Researcher: The target is a SUI1 domain-containing protein from a Marinimicrobia bacterium: MEEIPNREQNLRIHLDRKVGGKVLTVIRGYRGTSERLKELGKYLRSSCSTGGSVKNNEILIQGNFREKVRDLLQTKGYQAKLSGG

The starting antibody Fv, with heavy (HC) and light (LC) chains each numbered sequentially, is: VH: EVQLQESGPSLVKPSQTLSLTCSVTGDSVSDSHWSWIRKFPGNKLEYMGYISYDGGAKYHPSLKSRISITRDTSKNQYYLQLNSVTTEDTATYYCAREPSSYWGQGTSVTVSS VL: DIVLTQSPATLSVTPGDSVSLSCRASQSIEFHLHWYQQKSHESPRLLIKYARLLASGIPSRFSGSGSGTDFTLSINSVETEDFGMYFCQQDYSSPSTFGGGTKLEIK

Predicted complex (target, then binder):
Amino acid sequence: MEEIPNREQNLRIHLDRKVGGKVLTVIRGYRGTSERLKELGKYLRSSCSTGGSVKNNEILIQGNFREKVRDLLQTKGYQAKLSGG
Amino acid sequence: EVQLQESGPSLVKPSQTLSLTCSVTGDSVSDSHWSWIRKFPGNKLEYMGYISYDGGAKYHPSLKSRISITRDTSKNQYYLQLNSVTTEDTATYYCAREPSSYWGQGTSVTVSS
Amino acid sequence: DIVLTQSPATLSVTPGDSVSLSCRASQSIEFHLHWYQQKSHESPRLLIKYARLLASGIPSRFSGSGSGTDFTLSINSVETEDFGMYFCQQDYSSPSTFGGGTKLEIK
């Protein structure tokens, strides 16, 4: 069993400041395959009209899109909470 | 809290350039996408375009030849320039943060000779 | 461009009535549909995000439903402060577009 239902995921959405002053929206806590996480990451960055990446089991979205990402994830059935500042 | 406020002329002559400023407090123009939206007489809304967190801009195709959206991060402001205006550009202009949860109060612009 | 068609154009009701406003998209926008209220001399106010999520500070008498092409904003027991214009917006496909609006007015 490598995948769990979206409603059983407990995602945390952070705002991180990178070296060089850029701000990232970071989604942590995913349990599942790397392929599914990359698909979700592609969806989120496309929906936010921005760039990003997936690494270390985290989705990185360039810019401050914490609220939009939470709403998108919740609409797709994930449990998603804003964490940190 | 995030606040946006439009400023600029209320009257512009046809063929001139409309220039508006959005002043932002409570957030940084370098962190999000920032848009211009206008409302025509008759209650029609048009999404004009936005400036992205990294300074690139994207425009409604119908406006692309005459619109420019720019920013000044040191003043925390972003700007609309609309060239070659006609009376059809008469509208209330709003600035807004993406996602569109925060709007300025709007500024009414009349294009008339 | 994705066209959003709102109906009816005008809806006249008495406070206390329950109403539904329609927004139809010319092609599927999945759930990427947002609802706004705009009263005279005010900026638009976000009511519903992504078809069904209630925006912060919005009373629970407002709700949204639908997906794909057909969307509904419902107001349970209209209050006097609810009269004004209502717009839907899609941000599924560029350019983002708005519906033509529904005017909710007192009977």
């Amino acid at each position: 069993m490598e995948e769990i239902p979206n409603r059983e995921q407990n995602l945390r959405i952070h705002l991180d400041r990178k070296v060089g002053g850029k701000v990232l929206t970071v989604i942590r806590g995913y349990r599942g395959t790397s392929e599914r996480l990359k698909e979700l990451g592609k969806y989120l960055r496309s929906s936010c009209s921005t760039g990003g990446s997936v690494k270390n089991n985290e989705i990185l979205i360039q810019g401050n899109f914490r609220e939009k990402v939470r709403d998108l994830l919740q609409t797709k059935g994930y449990q998603a909470k804003l964490s940190g500042g | 809290e995030v606040q946006l406020q439009e400023s600029g002329p209320s009257l512009v002559k046809p063929s001139q350039t409309l220039s508006l400023t959005c002043s932002v407090t409570g957030d940084s123009v370098s962190d999000s996408h920032w848009s211009w939206i206008r409302k025509f007489p008759g209650n029609k809304l048009e999404y004009m375009g936005y400036i992205s967190y990294d300074g690139g801009a994207k425009y409604h195709p119908s406006l692309k030849s005459r619109i420019s959206i720019t920013r000044d991060t040191s003043k925390n402001q972003y700007y609309l320039q609309l060239n070659s205006v006609t009376t059809e550009d008469t509208a209330t202009y709003y600035c807004a943060r993406e996602p569109s949860s925060y709007w300025g109060q709007g500024t009414s612009v009349t294009v008339s000779s | 461009d994705i066209v959003l068609t709102q109906s009816p154009a005008t809806l006249s009701v008495t406070p206390g009535d329950s109403v539904s406003l329609s927004c139809r998209a010319s092609q599927s926008i999945e759930f990427h549909l947002h609802w706004y209220q705009q009263k005279s001399h005010e900026s638009p106010r976000l009511l519903i995000k992504y078809a069904r999520l209630l925006a912060s500070g919005i009373p629970s008498r407002f709700s949204g439903s639908g997906s794909g092409t057909d969307f509904t904003l419902s107001i349970n027991s209209v209050e006097t402060e609810d009269f004004g214009m209502y717009f839907c917006q899609q941000d599924y496909s560029s350019p983002s577009t708005f519906g033509g609006g529904t005017k909710l007015e007192i009977k």

Modeller: Every structure and binding outcome here comes from prediction, not measurement.

Researcher: The first step is HC Y50→G + HC Y53→F + LC Y50→H. In CDR-H2, Y50 grazes target S49, while Y53 packs against target T50 and Q62 and hydrogen-bonds to Q62. LC Y50, in CDR-L2, lies against target D71, L72 and T75. Does this sacrifice predicted binding strength?

Modeller: Yes, heavily, so the start remains the running best. No reliable pose emerges. Losing a hydroxyl and two large rings may cost both bonding and packing, but I can't separate the effects.

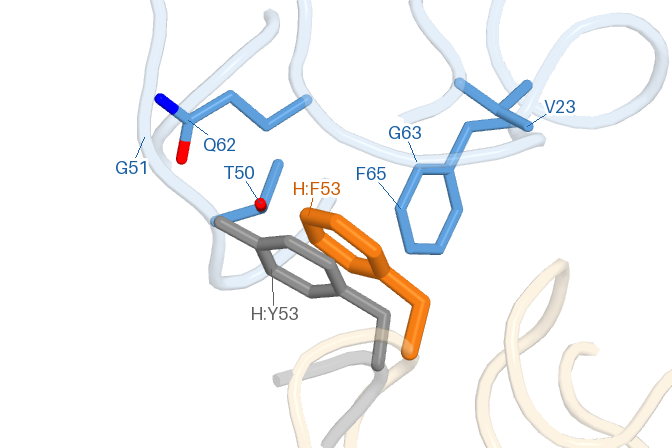
HC Y53→F overlaid on the earlier pose near target T50 and Q62, with the old side chain gray, the new orange and the target blue. These views use one predicted model apiece and draw its polar contacts as dashes; a bond that most other predictions lack is treated as absent in the text.

Researcher: Next is HC H33→V + HC Y50→L + HC P99→E. H33, in CDR-H1, bonds to the backbone of target C48 and S49 and packs on S49 and F65. Y50 brushes S49, and P99 in CDR-H3 touches target K68. Which way does predicted affinity move?

Modeller: Downward. V33 keeps only the F65 contact, and L50 still brushes S49. E99 bonds to K68's backbone but sits near target E67. Lost histidine bonds and repulsion between the acids are plausible causes.

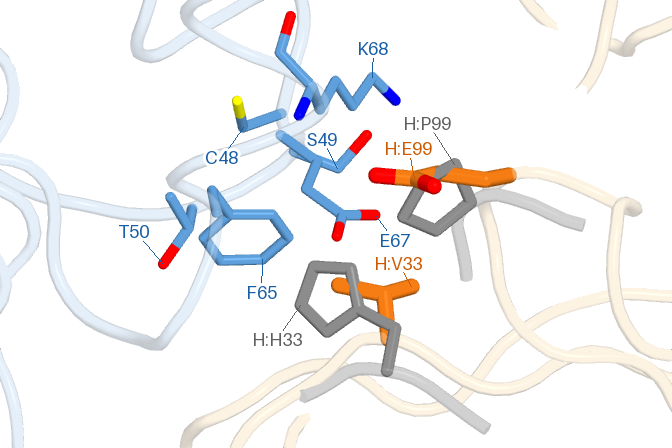
HC H33→V + HC P99→E near target C48, S49, F65, E67 and K68.

Researcher: Take HC D31→W + HC S32→N + LC F31→V, all in the first CDRs. D31 touches target V23 and bonds backbone-to-backbone with target N64, which S32 skims. F31 rests on target T75 and K76. In which direction is any predicted change?

Modeller: Upward, making this the running best. W31 keeps the backbone bond, spreads over target R17, V23 and N64, and bonds to G21's backbone. N32 bonds to N64's backbone, while V31 retains T75. The broad indole and added bonds probably help, though no substitution is isolated.

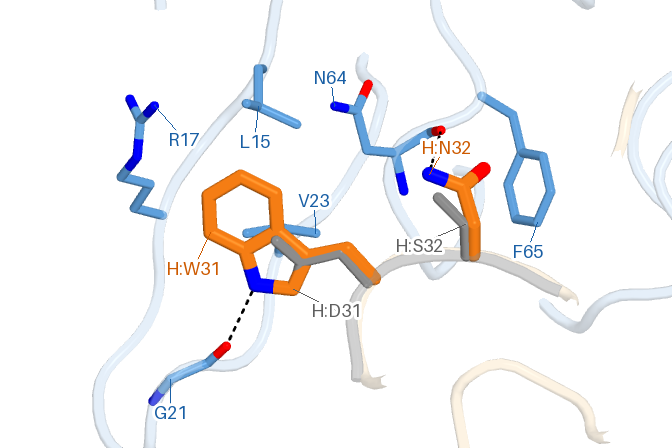
HC D31→W + HC S32→N beside target R17, G21, V23 and N64.

Researcher: What about LC R52→F + LC S96→Y? R52, in CDR-L2, now only grazes target Q74 and T75, and S96 in CDR-L3 has no stable contact. Worth it?

Modeller: Probably, yes. A gain is predicted, and both carry forward. F52 packs on T75, Y96 just reaches target S49, and LC D91 regains a salt bridge to target K68. The rings may fill space at the interface's edges.

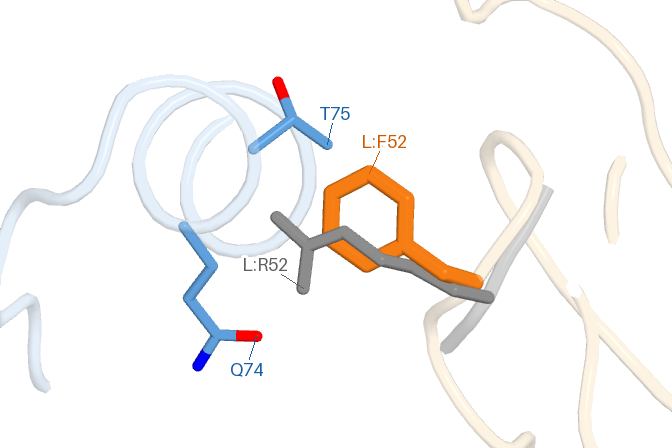
LC R52→F near target Q74 and T75.

Researcher: Consider HC D27→T + HC H33→F + LC D91→S. D27 in CDR-H1 is off the interface, H33 bonds to target C48 and S49, and D91 in CDR-L3 pairs with target K68. Does the predicted hold loosen?

Modeller: Yes, greatly. T27 and S91 make no lasting contact, and F33 touches only target F65. HC W31 also loses its bonds to target G21 and N64. Phenylalanine cannot replace histidine's hydrogen bonds, which may unsettle the loop.

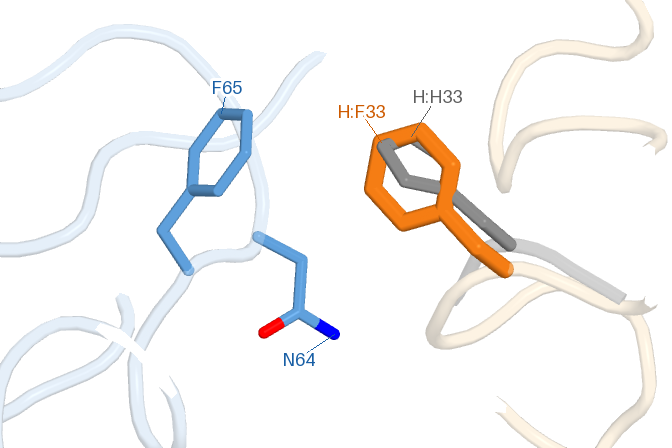
HC H33→F near target N64 and F65, with the old binder overlaid on the new pose.

Researcher: Now HC Y102→W + LC D91→I. Y102 in CDR-H3 skims target E67, and D91 has its bridge to target K68. Could this boost predicted binding?

Modeller: No, it likely stays level, and the running best stands. W102 still skims E67, and I91 loses the bridge. That salt bridge seems dispensable, although a new bond from HC Y53 to target T50 could compensate.

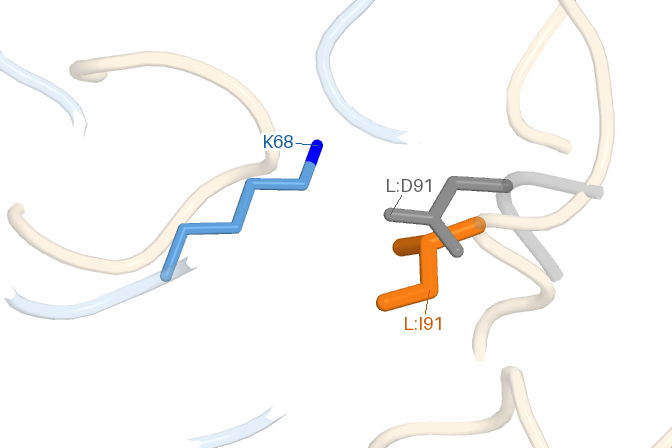
LC D91→I beside target K68.

Researcher: In HC S28→I + HC E98→L, neither old residue, in CDR-H1 and CDR-H3 respectively, steadily touches the target. Is predicted strength sacrificed?

Modeller: No, it improves, and this becomes the running best. I28 makes no steady contact, and L98 merely brushes target K68. HC Y53 gains a bond to target T50, while LC D91 loses its bridge. These contacts don't clearly explain the gain.

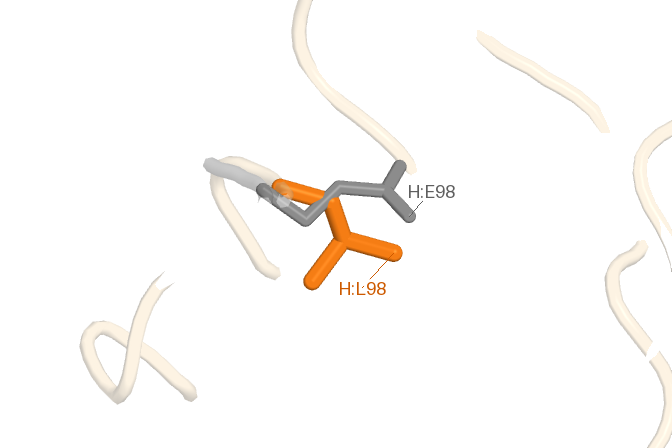
HC E98→L, with no target residue close enough to draw.

Researcher: Next, HC H33→R + LC E30→Q. H33 holds the backbone of target C48 and S49, and E30 in CDR-L1 grazes target Y43. Where does predicted affinity go?

Modeller: Sharply downward. Q30 still grazes Y43. R33 keeps the C48 bond but loses S49 and puts positive charge near target K68. HC W31 and N32 lose bonds too, suggesting that arginine fits this site poorly.

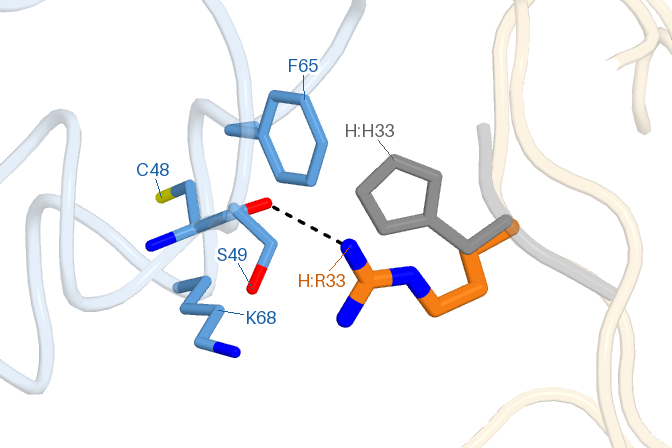
HC H33→R among target C48, S49, F65 and K68.

Researcher: Take HC N32→D + LC K49→H. N32 bonds to target N64's backbone and packs on F65. Framework K49 forms a salt bridge with target D71, despite nearby R70. What change is expected?

Modeller: Predicted binding deteriorates severely. D32 keeps the packing but loses the bond, perhaps because aspartate lacks the amide's hydrogen donor. H49, shorter and mostly uncharged, hardly reaches D71. Either loss could be responsible.

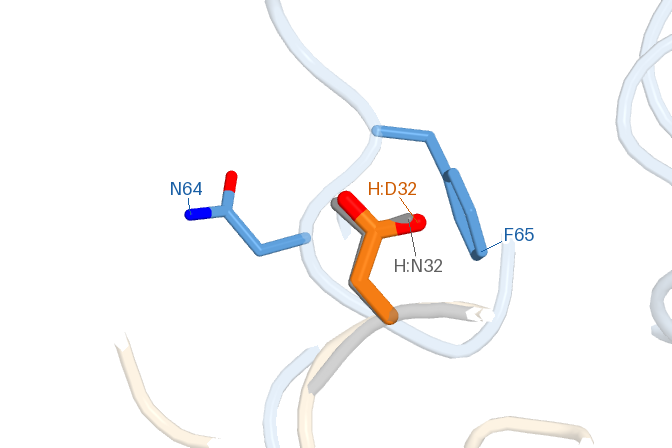
HC N32→D beside target N64 and F65.

Researcher: And HC N32→D + LC K49→D + LC D91→Y? N32 and K49 hold target N64 and D71, while D91 now just brushes target K68. Worth trying?

Modeller: Probably not; binding is predicted to plunge, with no trustworthy pose. D49 would face D71 with a like charge, a plausible penalty on top of losing the amide at HC 32.

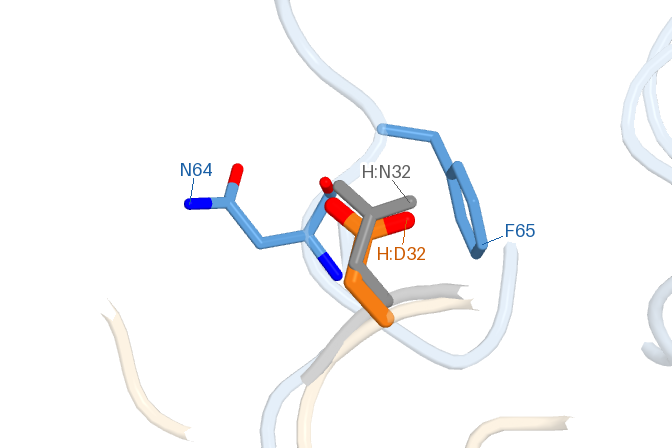
HC N32→D overlaid on the earlier pose near target N64 and F65.

Researcher: Now HC L98→G + LC L53→V + LC D91→Y. L98 and D91 lightly touch target K68, and L53 in CDR-L2 packs on target D71. Is the modelled hold reduced?

Modeller: Yes, drastically, and the pose is uncertain. Glycine might loosen CDR-H3, valine might fall short of D71, or tyrosine might crowd the interface.

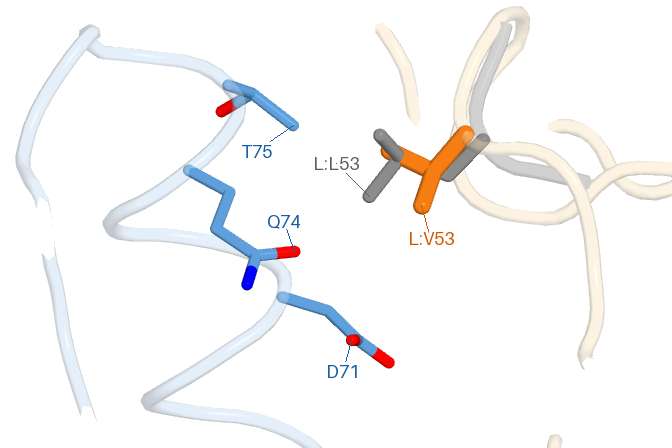
LC L53→V near target D71, Q74 and T75.

Researcher: Consider HC L98→Y + LC Y50→W. L98 brushes target K68, and Y50 covers target D71, L72 and T75. Could predicted binding rise?

Modeller: No, it likely falls a long way. Y98 bonds to target S49, and W50 adds K68 packing and a D71 bond. However, HC H33 loses its packing on S49, and HC Y53 lets go of target T50. The added bulk may displace established contacts.

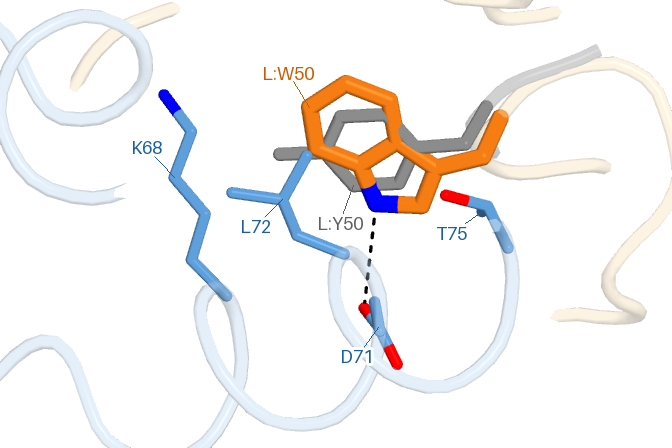
LC Y50→W against target K68, D71, L72 and T75.

Researcher: Then HC N32→Q + HC Y53→N. N32 engages target N64 and F65, and Y53 bonds to and packs on target T50 and Q62. Does this cost predicted strength?

Modeller: No, it is roughly preserved, and the running best stays. Q32 keeps the N64 backbone bond. N53 bonds to T50 and Q62's backbone and touches F65. Hydrogen bonding may matter more here than the exact side chain.

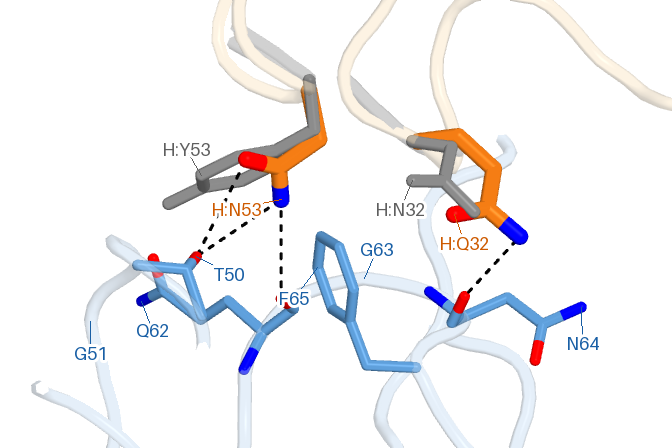
HC Y53→N + HC N32→Q near target T50, Q62, N64 and F65.

Researcher: Next is LC H32→Q + LC Y50→W + LC L53→Y. H32 in CDR-L1 bonds to target Y43, while Y50 and L53 both pack on target D71. Which direction does modelled affinity take?

Modeller: Steeply downward. Q32 loses Y43, W50 extends to target K68, and Y53 leaves D71 for Q74 and T75. Extra ring contacts apparently don't offset what is lost, and both steps with W50 fare badly.

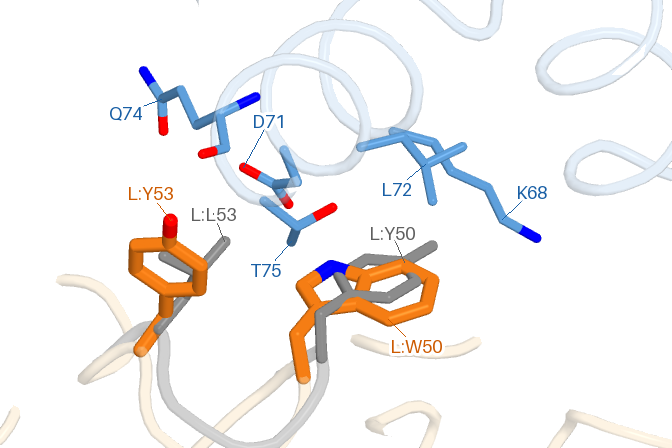
LC Y50→W + LC L53→Y near target K68, D71, Q74 and T75.

Researcher: For HC Y50→N + LC H32→L + LC K49→N, the old residues graze target S49, bond to target Y43 and pair with target D71, respectively. How does predicted binding shift?

Modeller: It deteriorates greatly, leaving no dependable pose. Leucine's side chain cannot hydrogen-bond and asparagine cannot form a salt bridge, so the light chain presumably loses important anchors.

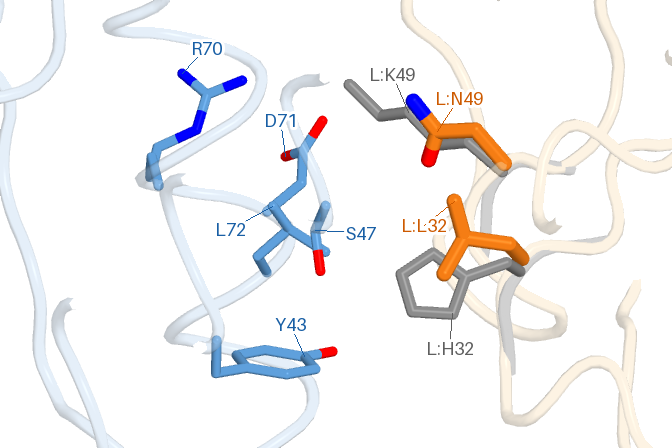
LC H32→L + LC K49→N overlaid on the earlier pose near target Y43, R70 and D71.

Researcher: How about HC L98→Q + LC H32→I + LC Y96→K? L98 skims target K68, H32 bonds to target Y43, and Y96 now bonds to target S49. Worthwhile?

Modeller: Probably not; binding is predicted to fall. None of the new residues makes steady contact. LC D91's bridge to K68 returns, but seemingly cannot replace the lost bonds.

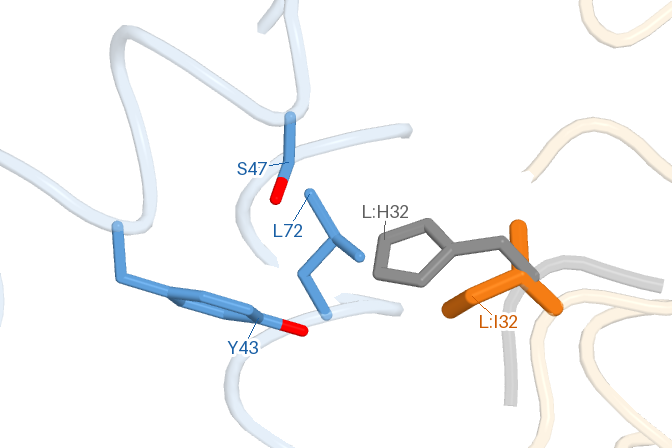
LC H32→I near target Y43, S47 and L72.

Researcher: Take HC W31→R + HC Y53→S. W31 covers target L15, R17, V23 and N64 and bonds to G21 and N64, while Y53 holds target T50 and Q62. Does the predicted hold weaken?

Modeller: Yes, by a lot. R31 gives up those contacts and sits near R17, probably repelling it. S53 makes no stable contact, perhaps being too short to bond as tyrosine and asparagine do.

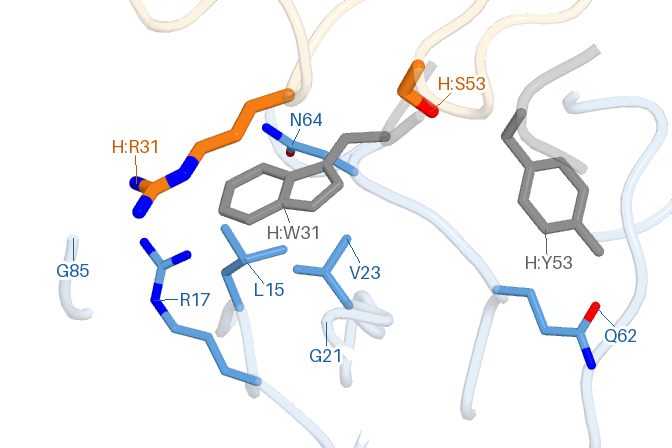
HC W31→R + HC Y53→S near target L15, R17, V23, Q62 and N64.

Researcher: Now LC V31→F + LC F52→I + LC L53→T. V31 and F52 pack on target T75, and L53 on target D71. Could these boost predicted binding?

Modeller: No, they likely reduce it greatly. F31 regains target K76 and LC D91 bridges to K68, but I52 loses contact and T53 only grazes T75. Thinner CDR-L2 packing may be the cause.

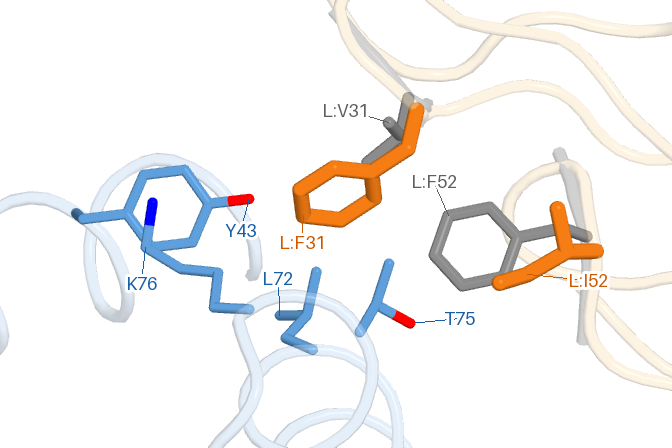
LC V31→F + LC F52→I near target T75 and K76.

Researcher: Which design is best overall?

Modeller: The one carrying HC S28→I + HC D31→W + HC S32→N + HC E98→L + LC F31→V + LC R52→F + LC S96→Y. It has a confidently modelled interface and is predicted to bind far better than the start: VH: EVQLQESGPSLVKPSQTLSLTCSVTGDIVSWNHWSWIRKFPGNKLEYMGYISYDGGAKYHPSLKSRISITRDTSKNQYYLQLNSVTTEDTATYYCARLPSSYWGQGTSVTVSS VL: DIVLTQSPATLSVTPGDSVSLSCRASQSIEVHLHWYQQKSHESPRLLIKYAFLLASGIPSRFSGSGSGTDFTLSINSVETEDFGMYFCQQDYSSPYTFGGGTKLEIK

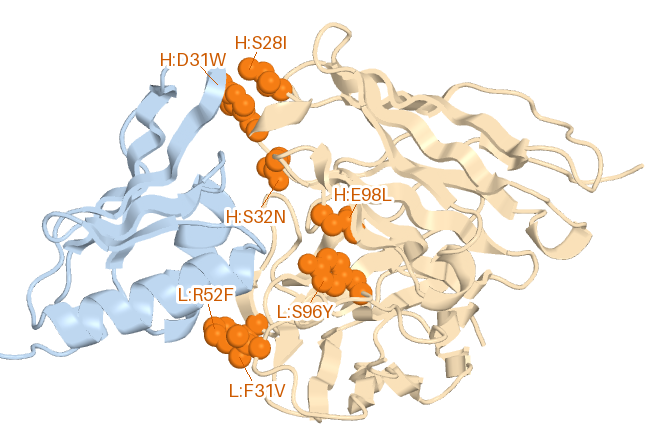
The final complex, with the target pale blue, the binder pale orange and side chains that differ from the start as orange spheres.

Researcher: What does this target want from a binder?

Modeller: With the caveat that substitutions always come in groups, the predictions favor tryptophan at HC 31 over target L15, R17 and V23, an amide at HC 32 for N64's backbone, and histidine at HC 33 for C48 and S49. HC 53 suits a hydrogen-bonding side chain that reaches T50 and Q62. HC R97 pairs with target E67, though no step tests it.

On the light chain, they favor H32 for target Y43, K49 for D71 and Y96 for S49, with Y50, F52 and L53 packing along the helix from D71 to T75. LC D91's salt bridge appears optional. They disfavor like charges facing target R17, E67, K68 or D71, removing either histidine's hydrogen bonds, and added bulk that disturbs existing contacts.